Antibody substitutions against a putative pre-16S rRNA nuclease

The surface this antibody Fv covers runs across exposed strands, a helix bearing arginines, and neighbouring loops. It belongs to a putative pre-16S rRNA nuclease from the Parcubacteria group, and the sequence may be just one domain. All structures and outcomes here come from computation, not from experiment.

Target: MRYLGIDYGRRRIGVAYSDEEGRIAFPDRVIAAGRDEAAIKEIVRLVSGAGAKEIVIGLPLGLDGKETEESGRVRAFARSLGQAAQLPVHLENEILTSRMATHVGVAKEMRDAASAAFILQSYLDKENRS

Starting design: VH: QVQLQESGPGLVKPSQTLSLTCTVSAYSISSGSEWNWIRQHPGKGLEWIGYIEGGGGTDYNPSLKSRVTISRDTSKNQFSLKLSSVTAADTAVYYCARGKTINVPDSWGQGTTLTVSS VL: DIQMTQSPSSLSASVGDRVTITCRASQNVGIFVAWYQQKPGKVPKPLIYSTDRLFSGVPSRFSGSGSGTDFTLTISSLQPEDVATYFCHQYNDLPLTFGAGTKLELK

Here is the predicted structure of the unmutated complex.
């Protein structure tokens, strides 16, 4: 596993992993958001156990394609996570309508993991085109 | 691919305010990324001035913070640098740069030379 | 502020040589080091981020290594087009800081 994908939310955080080559994203799990400090510790433990080298986190945008207040919370979380994990953190823009589409046919408890996988796959597709 | 182009006056007198603009193409400055100003003094290394985020948040080099303002005009897809009370020490090539990885400027403009001279 | 100290300040080498440039951080920066190449009269071009990750389009003869405080950029077989000044850059903490550069010339 080379990349870890994150869909940060107020109550739940979706987690995804890539294959070794960094080409295909898979949904992994959902963890409780709670306090950011506790969520970061959990993600760092996952990163260390899996040997991840890079983190991708979705940056939520409004329907107009612009950052919102939620974007600011995600940026703060991403900076703290990168420092704690000692890994580069890549921001991948995420429009709300894309999140809704990724939930079709997905069990309710795994929807955030599916969203994380979509975010990560979108990033990997761009990186692997070059 | 994102493209960045600096524009500015080229020559500024001591004690005046330097004003530079970066015009961004093929990417909205409001939709993510860190939008940096970085300068390079003649024959020397690079100095980070600061950035503005897609949401408008800023952070500045403490050594310059009292003289620096970075702002944006989202309707023109531009972000700007103002540096007040310039001296000869502010003579440099000024670059704007975008980073999509936190704290990593990965796409750079061509740079614009600013000379401070009486 | 975290100071980045590069060595050597200048270097001459022949085509085909293995070239090594080092950078030392004044405190632990983890893996958060990038390298830039600047050819005369040109803008800095990113080469490496996260100590050892090549940016897209960077030739494989470039590599990076290190962690913590000591970092190395290596060119496995120098080419004429590699004549440039090379800068390291830490991004562990703000302000972002850069080394003073290593000027690489052909013999």
């Amino acid at each position: 596993m080379r990349y870890l994908g994150i869909d940060y939310g107020r109550r739940r955080i979706g987690v995804a992993y890539s294959d070794e080559e960094g080409r295909i994203a898979f949904p992994d799990r959902v963890i409780a958001a709670g306090r950011d400090e506790a969520a970061i510790k959990e993600i760092v433990r996952l990163v260390s156990g899996a040997g991840a080298k890079e983190i991708v986190i979705g940056l939520p945008l409004g329907l107009d394609g612009k950052e919102t207040e939620e974007s600011g919370r995600v940026r703060a979380f991403a900076r703290s996570l990168g420092q704690a994990a000692q890994l580069p953190v890549h921001l991948e823009n995420e429009i709300l309508t894309s999140r809704m589409a990724t939930h079709v046919g997905v069990a309710k408890e795994m929807r955030d993991a599916a969203s994380a996988a979509f975010i990560l796959q979108s990033y990997l597709d761009k990186e692997n085109r070059s | 691919q994102v493209q960045l182009q600096e524009s500015g006056p080229g020559l500024v007198k001591p004690s005046q305010t330097l004003s530079l603009t970066c015009t961004v193409s093929a990417y909205s400055i409001s939709s993510g990324s860190e939008w940096n100003w970085i300068r390079q003094h003649p024959g020397k290394g690079l100095e980070w001035i600061g950035y503005i985020e897609g949401g408008g948040g800023t952070d500045y080099n403490p050594s310059l913070k009292s003289r620096v303002t970075i702002s944006r005009d989202t309707s023109k897809n531009q972000f700007s640098l103002k540096l007040s009370s310039v001296t000869a020490a502010d003579t440099a090539v000024y670059y704007c740069a975008r980073g999509k990885t936190i704290n990593v400027p990965d796409s750079w403009g061509q740079g614009t030379t600013l000379t401070v001279s009486s | 502020d975290i100071q980045m100290t590069q060595s050597p300040s200048s270097l001459s080498a022949s085509v085909g040589d293995r070239v090594t440039i080092t950078c030392r951080a004044s405190q632990n920066v983890g893996i958060f080091v990038a390298w830039y190449q600047q050819k005369p009269g040109k803008v800095p071009k990113p080469l490496i981020y996260s100590t050892d990750r090549l940016f897209s389009g960077v030739p494989s003869r470039f590599s990076g290594s290190g962690s913590g405080t000591d970092f190395t950029l290596t060119i496995s077989s120098l080419q004429p087009e590699d004549v440039a000044t090379y800068f390291c850059h830490q991004y562990n903490d703000l302000p972002l800081t850069f080394g003073a550069g290593t000027k690489l010339e052909l013999k």

HC and LC mark the antibody's heavy and light chains, each numbered sequentially; residues without a chain label are the target's. Each round modifies the best design so far, the incumbent, and is judged against it.

Round 1. Problem: Which direction does predicted binding move with HC Y27L+G54Y? Solution: Sharply downward, so the incumbent stays. HC Y27 starts out hydrogen-bonded to N93, and HC G54 grazes E67 and R75. The variant cannot be placed reliably, so its contacts are unknown; a tyrosine ring may be too large for the glycine's space.

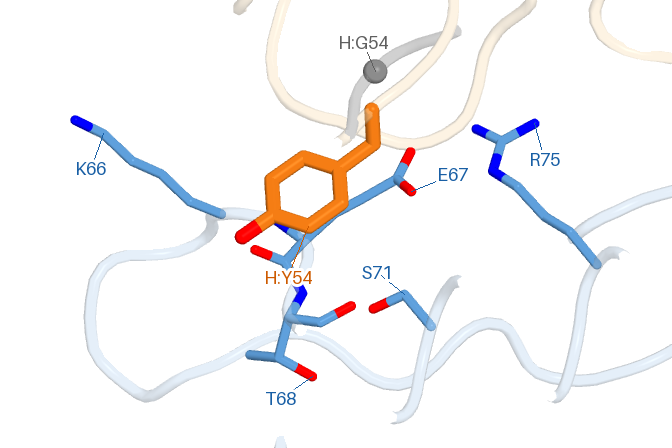
HC G54Y, laid onto the earlier design's pose near E67 and R75, with the old side chain gray, the new one orange and target residues blue. These views use one predicted model apiece and draw its polar contacts as dashes; the text follows the consensus of the predictions, so the two can differ.

Round 2. Problem: Is it true that HC S31A+K100R would leave binding unaffected? Solution: No, predicted binding rises, and both substitutions carry forward. HC 31 in CDR-H1 keeps its backbone hydrogen bond to N93. HC 100 in CDR-H3 keeps its backbone pairing with L91 and salt bridge to E127. These unchanged contacts do not explain the gain.

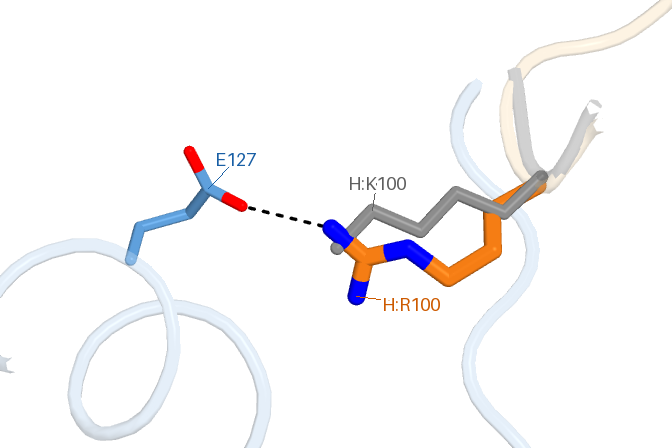
HC K100R beside E127.

Round 3. Problem: Is binding gained or reduced with HC G32N+R100K? Solution: Greatly reduced, in the model. The asparagine keeps glycine's backbone bond to E67 and adds contacts with L59, R75, L91 and N93. But the lysine holds neither L91 nor E127, and HC Y27, A31 and T101 lose hydrogen bonds. Filling the glycine's space may displace the surrounding loops.

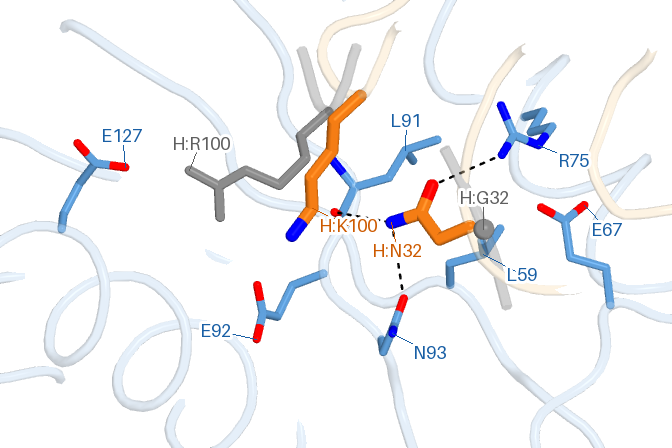
HC G32N+R100K with L59, E67, R75, L91, N93 and E127.

Round 4. Problem: Which way does computed binding go with HC S30R+Y51S? Solution: Steeply downward. The arginine preserves HC 30's backbone pairing with E67 but puts a positive charge against K66. In CDR-H2, the short serine loses tyrosine's hydrogen bond to R79. Repulsion, lost reach or both could be responsible.

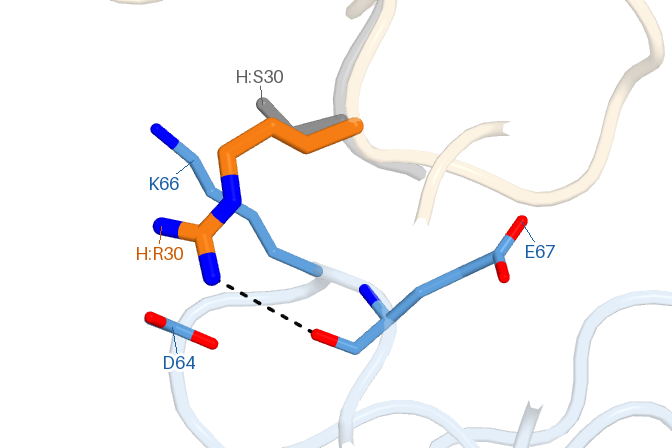
HC S30R near D64, K66 and E67.

Round 5. Problem: Would HC S33N with LC I31P leave binding unaffected? Solution: No, it is predicted to drop. HC 33 retains its backbone bond to R75. The proline in CDR-L1 still rests against Q86 but loses the backbone bond that isoleucine makes there in the incumbent. Proline's missing amide hydrogen might matter, though the asparagine could also contribute.

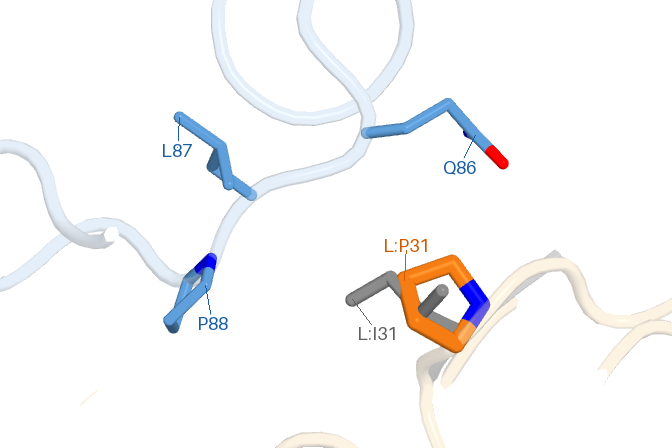
LC I31P beside Q86, L87 and P88.

Round 6. Problem: Is binding gained or reduced with HC G57S and LC I31K? Solution: Gained, by prediction, and the pair joins the incumbent. Neither glycine nor serine at HC 57 has a lasting target contact. The lysine keeps the backbone bond to Q86 but gives up isoleucine's packing. Nothing here accounts for the improvement.

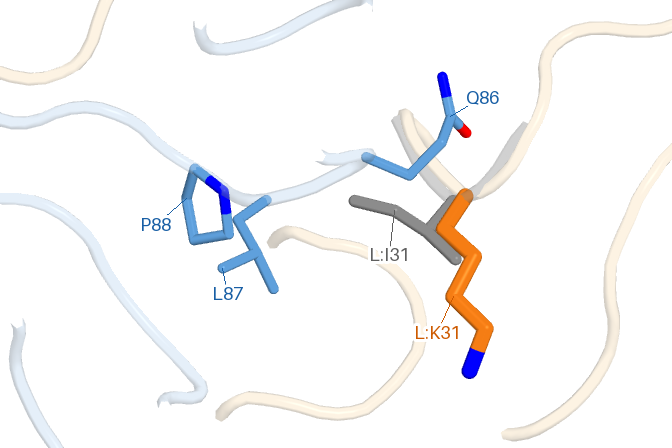
LC I31K beside Q86, L87 and P88.

Round 7. Problem: Where does modelled binding move with HC A31S+R100K? Solution: It stays about flat, and the incumbent remains. The serine adds a hydrogen bond to the G65 backbone, while the lysine keeps L91 but loses the E127 salt bridge. Undoing round 2 costs little here, so that gain may depend on the rest of the design.

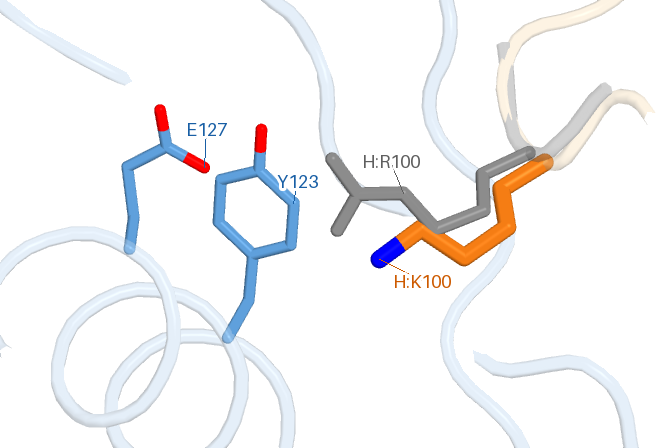
HC R100K near Y123 and E127.

Round 8. Problem: Is it true that LC K31I+Y91H would leave binding unaffected? Solution: No, computed binding rises, and both are kept. Isoleucine restores packing against Q86, while LC 91 in CDR-L3 stays out of regular contact with the target. Elsewhere, LC R53 trades a like-charge encounter with K53 for a bond to its backbone, and HC E53 loses its R79 salt bridge. The histidine might act indirectly, but its share is unknown.

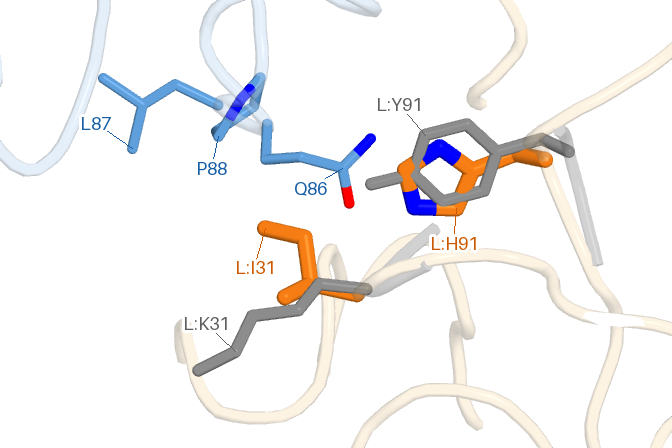
LC K31I+Y91H, with target residues Q86, L87 and P88.

Round 9. Problem: Is binding gained or reduced with HC S33Q+Y51D? Solution: Reduced, the prediction says. Glutamine keeps the backbone bond to R75. Aspartate looks like a natural partner for R79, yet loses tyrosine's hydrogen bond and makes no stable replacement, although HC E53 regains that arginine. As with serine in round 4, a short side chain at HC 51 seems unable to reach.

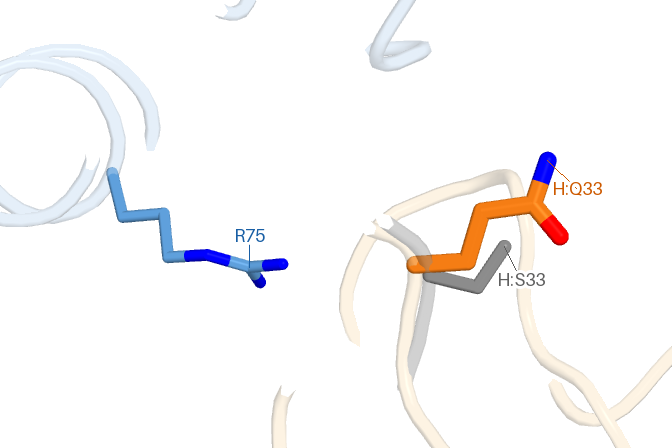
HC S33Q beside R75.

Round 10. Problem: Which direction does predicted binding take with HC Y27S and LC I31T? Solution: Neither; it holds roughly level, and nothing is adopted. Serine gives up the N93 hydrogen bond, and threonine replaces isoleucine's contacts with a bond to the Q86 backbone. Unless the effects cancel, both positions have some latitude.

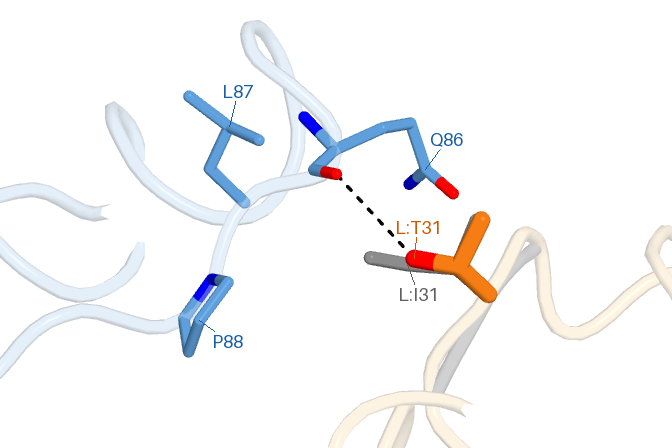
LC I31T beside Q86, L87 and P88.

Round 11. Problem: Would binding be unaffected by HC S33A+G54R? Solution: No, it drops in the model. Alanine loses the backbone bond to R75. The arginine abandons glycine's backbone bond to E67 and reaches L59, P60, L61 and N93, while HC S30 lets go of K66 and E67. The new contacts apparently fail to repay the disturbance along that target loop.

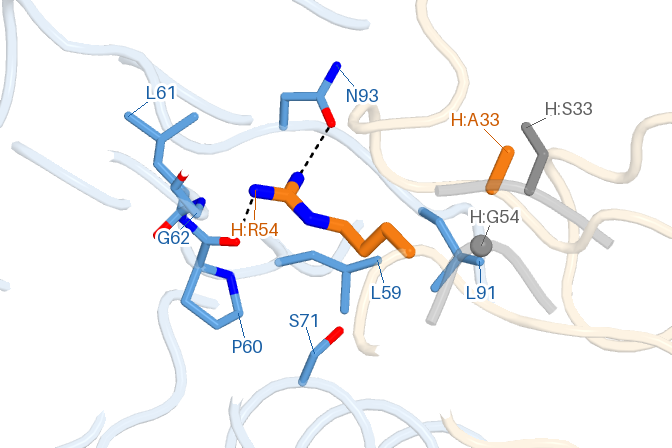
HC G54R+S33A with L59, P60, L61, L91 and N93.

Round 12. Problem: Is binding gained or reduced with HC Y27P+G55R? Solution: Neither; predicted binding is essentially unchanged, so the incumbent stands. The N93 bond from HC 27 again disappears without evident cost. The arginine loses glycine's backbone bond to E67 but lies against that residue and bonds to the T68 backbone, perhaps an even exchange.

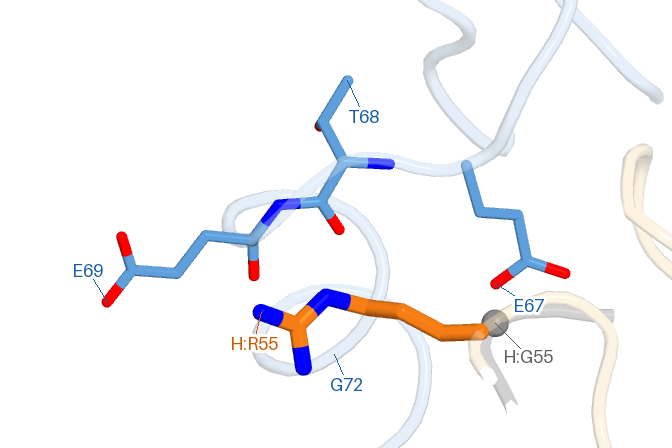
HC G55R near E67, T68 and E69.

Round 13. Problem: Which way does computed binding move with HC Y27F+G55E? Solution: Downward. Phenylalanine lacks the hydroxyl and only brushes N93. Glutamate loses the backbone bond to E67 and sets a negative charge beside it. Since rounds 10 and 12 tolerate losing the N93 bond, repulsion is the likelier cause.

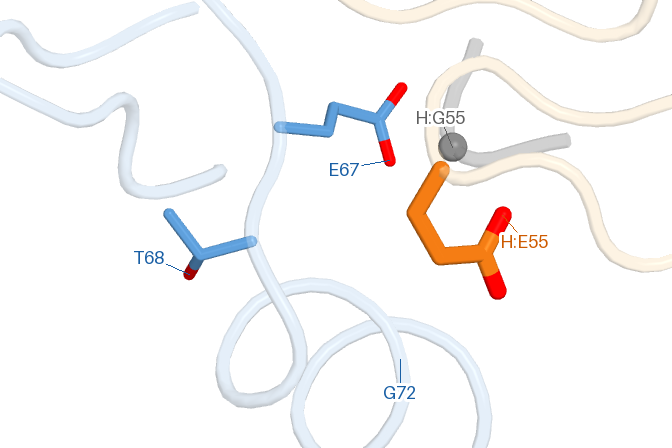
HC G55E near E67, T68 and G72.

Round 14. Problem: Is it true that HC Y27L+G32K would leave binding unaffected? Solution: No, a large drop is predicted. Leucine hardly meets N93. The lysine lies against L59, its backbone bond switching from E67 to N93, and HC S30 and A31 lose their holds. This echoes round 3 and suggests HC 32 needs glycine, though the leucine, also present in round 1, cannot be cleared.

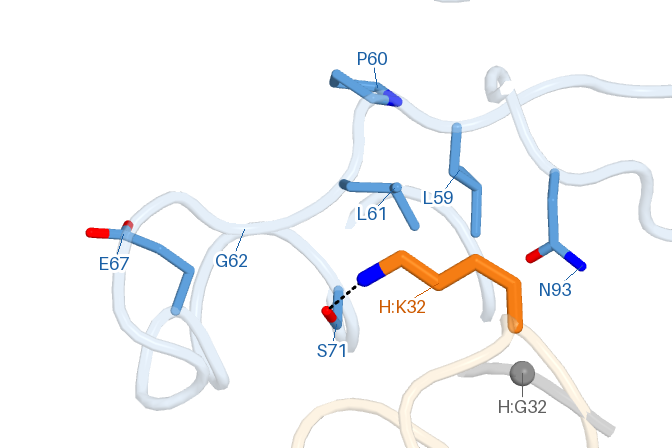
HC G32K with L59, L61, E67 and N93.

Round 15. Problem: Is binding gained or reduced with HC R100K and LC Y49N? Solution: Neither; modelled binding is about the same, and the incumbent is retained. This time lysine holds both L91 and E127. The framework asparagine loses tyrosine's bond to E54 and most of its packing against P88 and H90. New contacts, HC E53 with R79 and LC R53 with E54, may compensate.

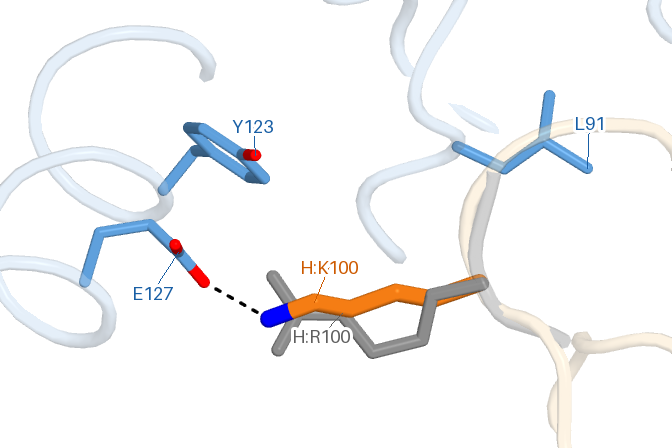
HC R100K near L91, Y123 and E127.

Round 16. Problem: Which direction does predicted binding move with HC G55Y and LC F32P? Solution: Downward. Tyrosine leans on E67 in place of glycine's backbone bond, while proline preserves phenylalanine's contact with Q86 and L87. HC A31, G54 and R100 all lose backbone bonds, suggesting a wider shift that either substitution could cause.

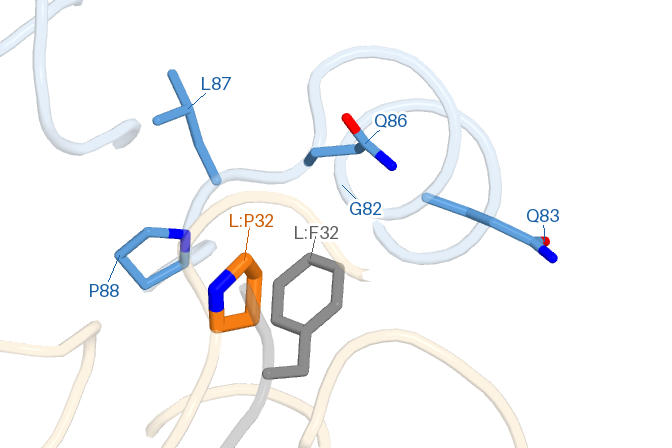
LC F32P near Q83, Q86 and L87.

The best design is the incumbent from round 8, carrying HC S31A+G57S+K100R and LC Y91H. It is predicted to bind far better than the start, with a confidently modelled interface.

Final design: VH: QVQLQESGPGLVKPSQTLSLTCTVSAYSISAGSEWNWIRQHPGKGLEWIGYIEGGGSTDYNPSLKSRVTISRDTSKNQFSLKLSSVTAADTAVYYCARGRTINVPDSWGQGTTLTVSS VL: DIQMTQSPSSLSASVGDRVTITCRASQNVGIFVAWYQQKPGKVPKPLIYSTDRLFSGVPSRFSGSGSGTDFTLTISSLQPEDVATYFCHQHNDLPLTFGAGTKLELK

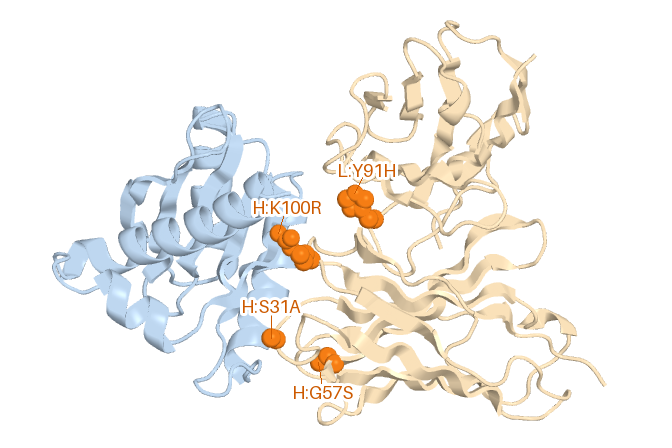
The final complex, with the target pale blue, the binder pale orange and side chains that differ from the start as orange spheres.

What, then, does this target want? The predictions favor backbone hydrogen bonds from CDR-H3 to V89 and L91, and from CDR-H1 and CDR-H2 to E67. HC I102 supplies hydrophobic packing among A78, R79, V89 and L91, while acidic HC E34 and E53 meet R79 and R75; none of these three antibody positions is varied. HC 100 suits a positive side chain facing E127, with no consistent advantage for arginine over lysine.

The favored designs keep glycine at HC 32 and 54, serine at HC 33, and tyrosine's reach from HC 51 to R79. HC 27 and LC 31 appear more forgiving. The predictions argue against bulk at those glycines, positive charge beside K66, negative charge beside E67, and new side-chain contacts that cost existing backbone bonds. Because every substitution is tested in a pair, these preferences remain inferences.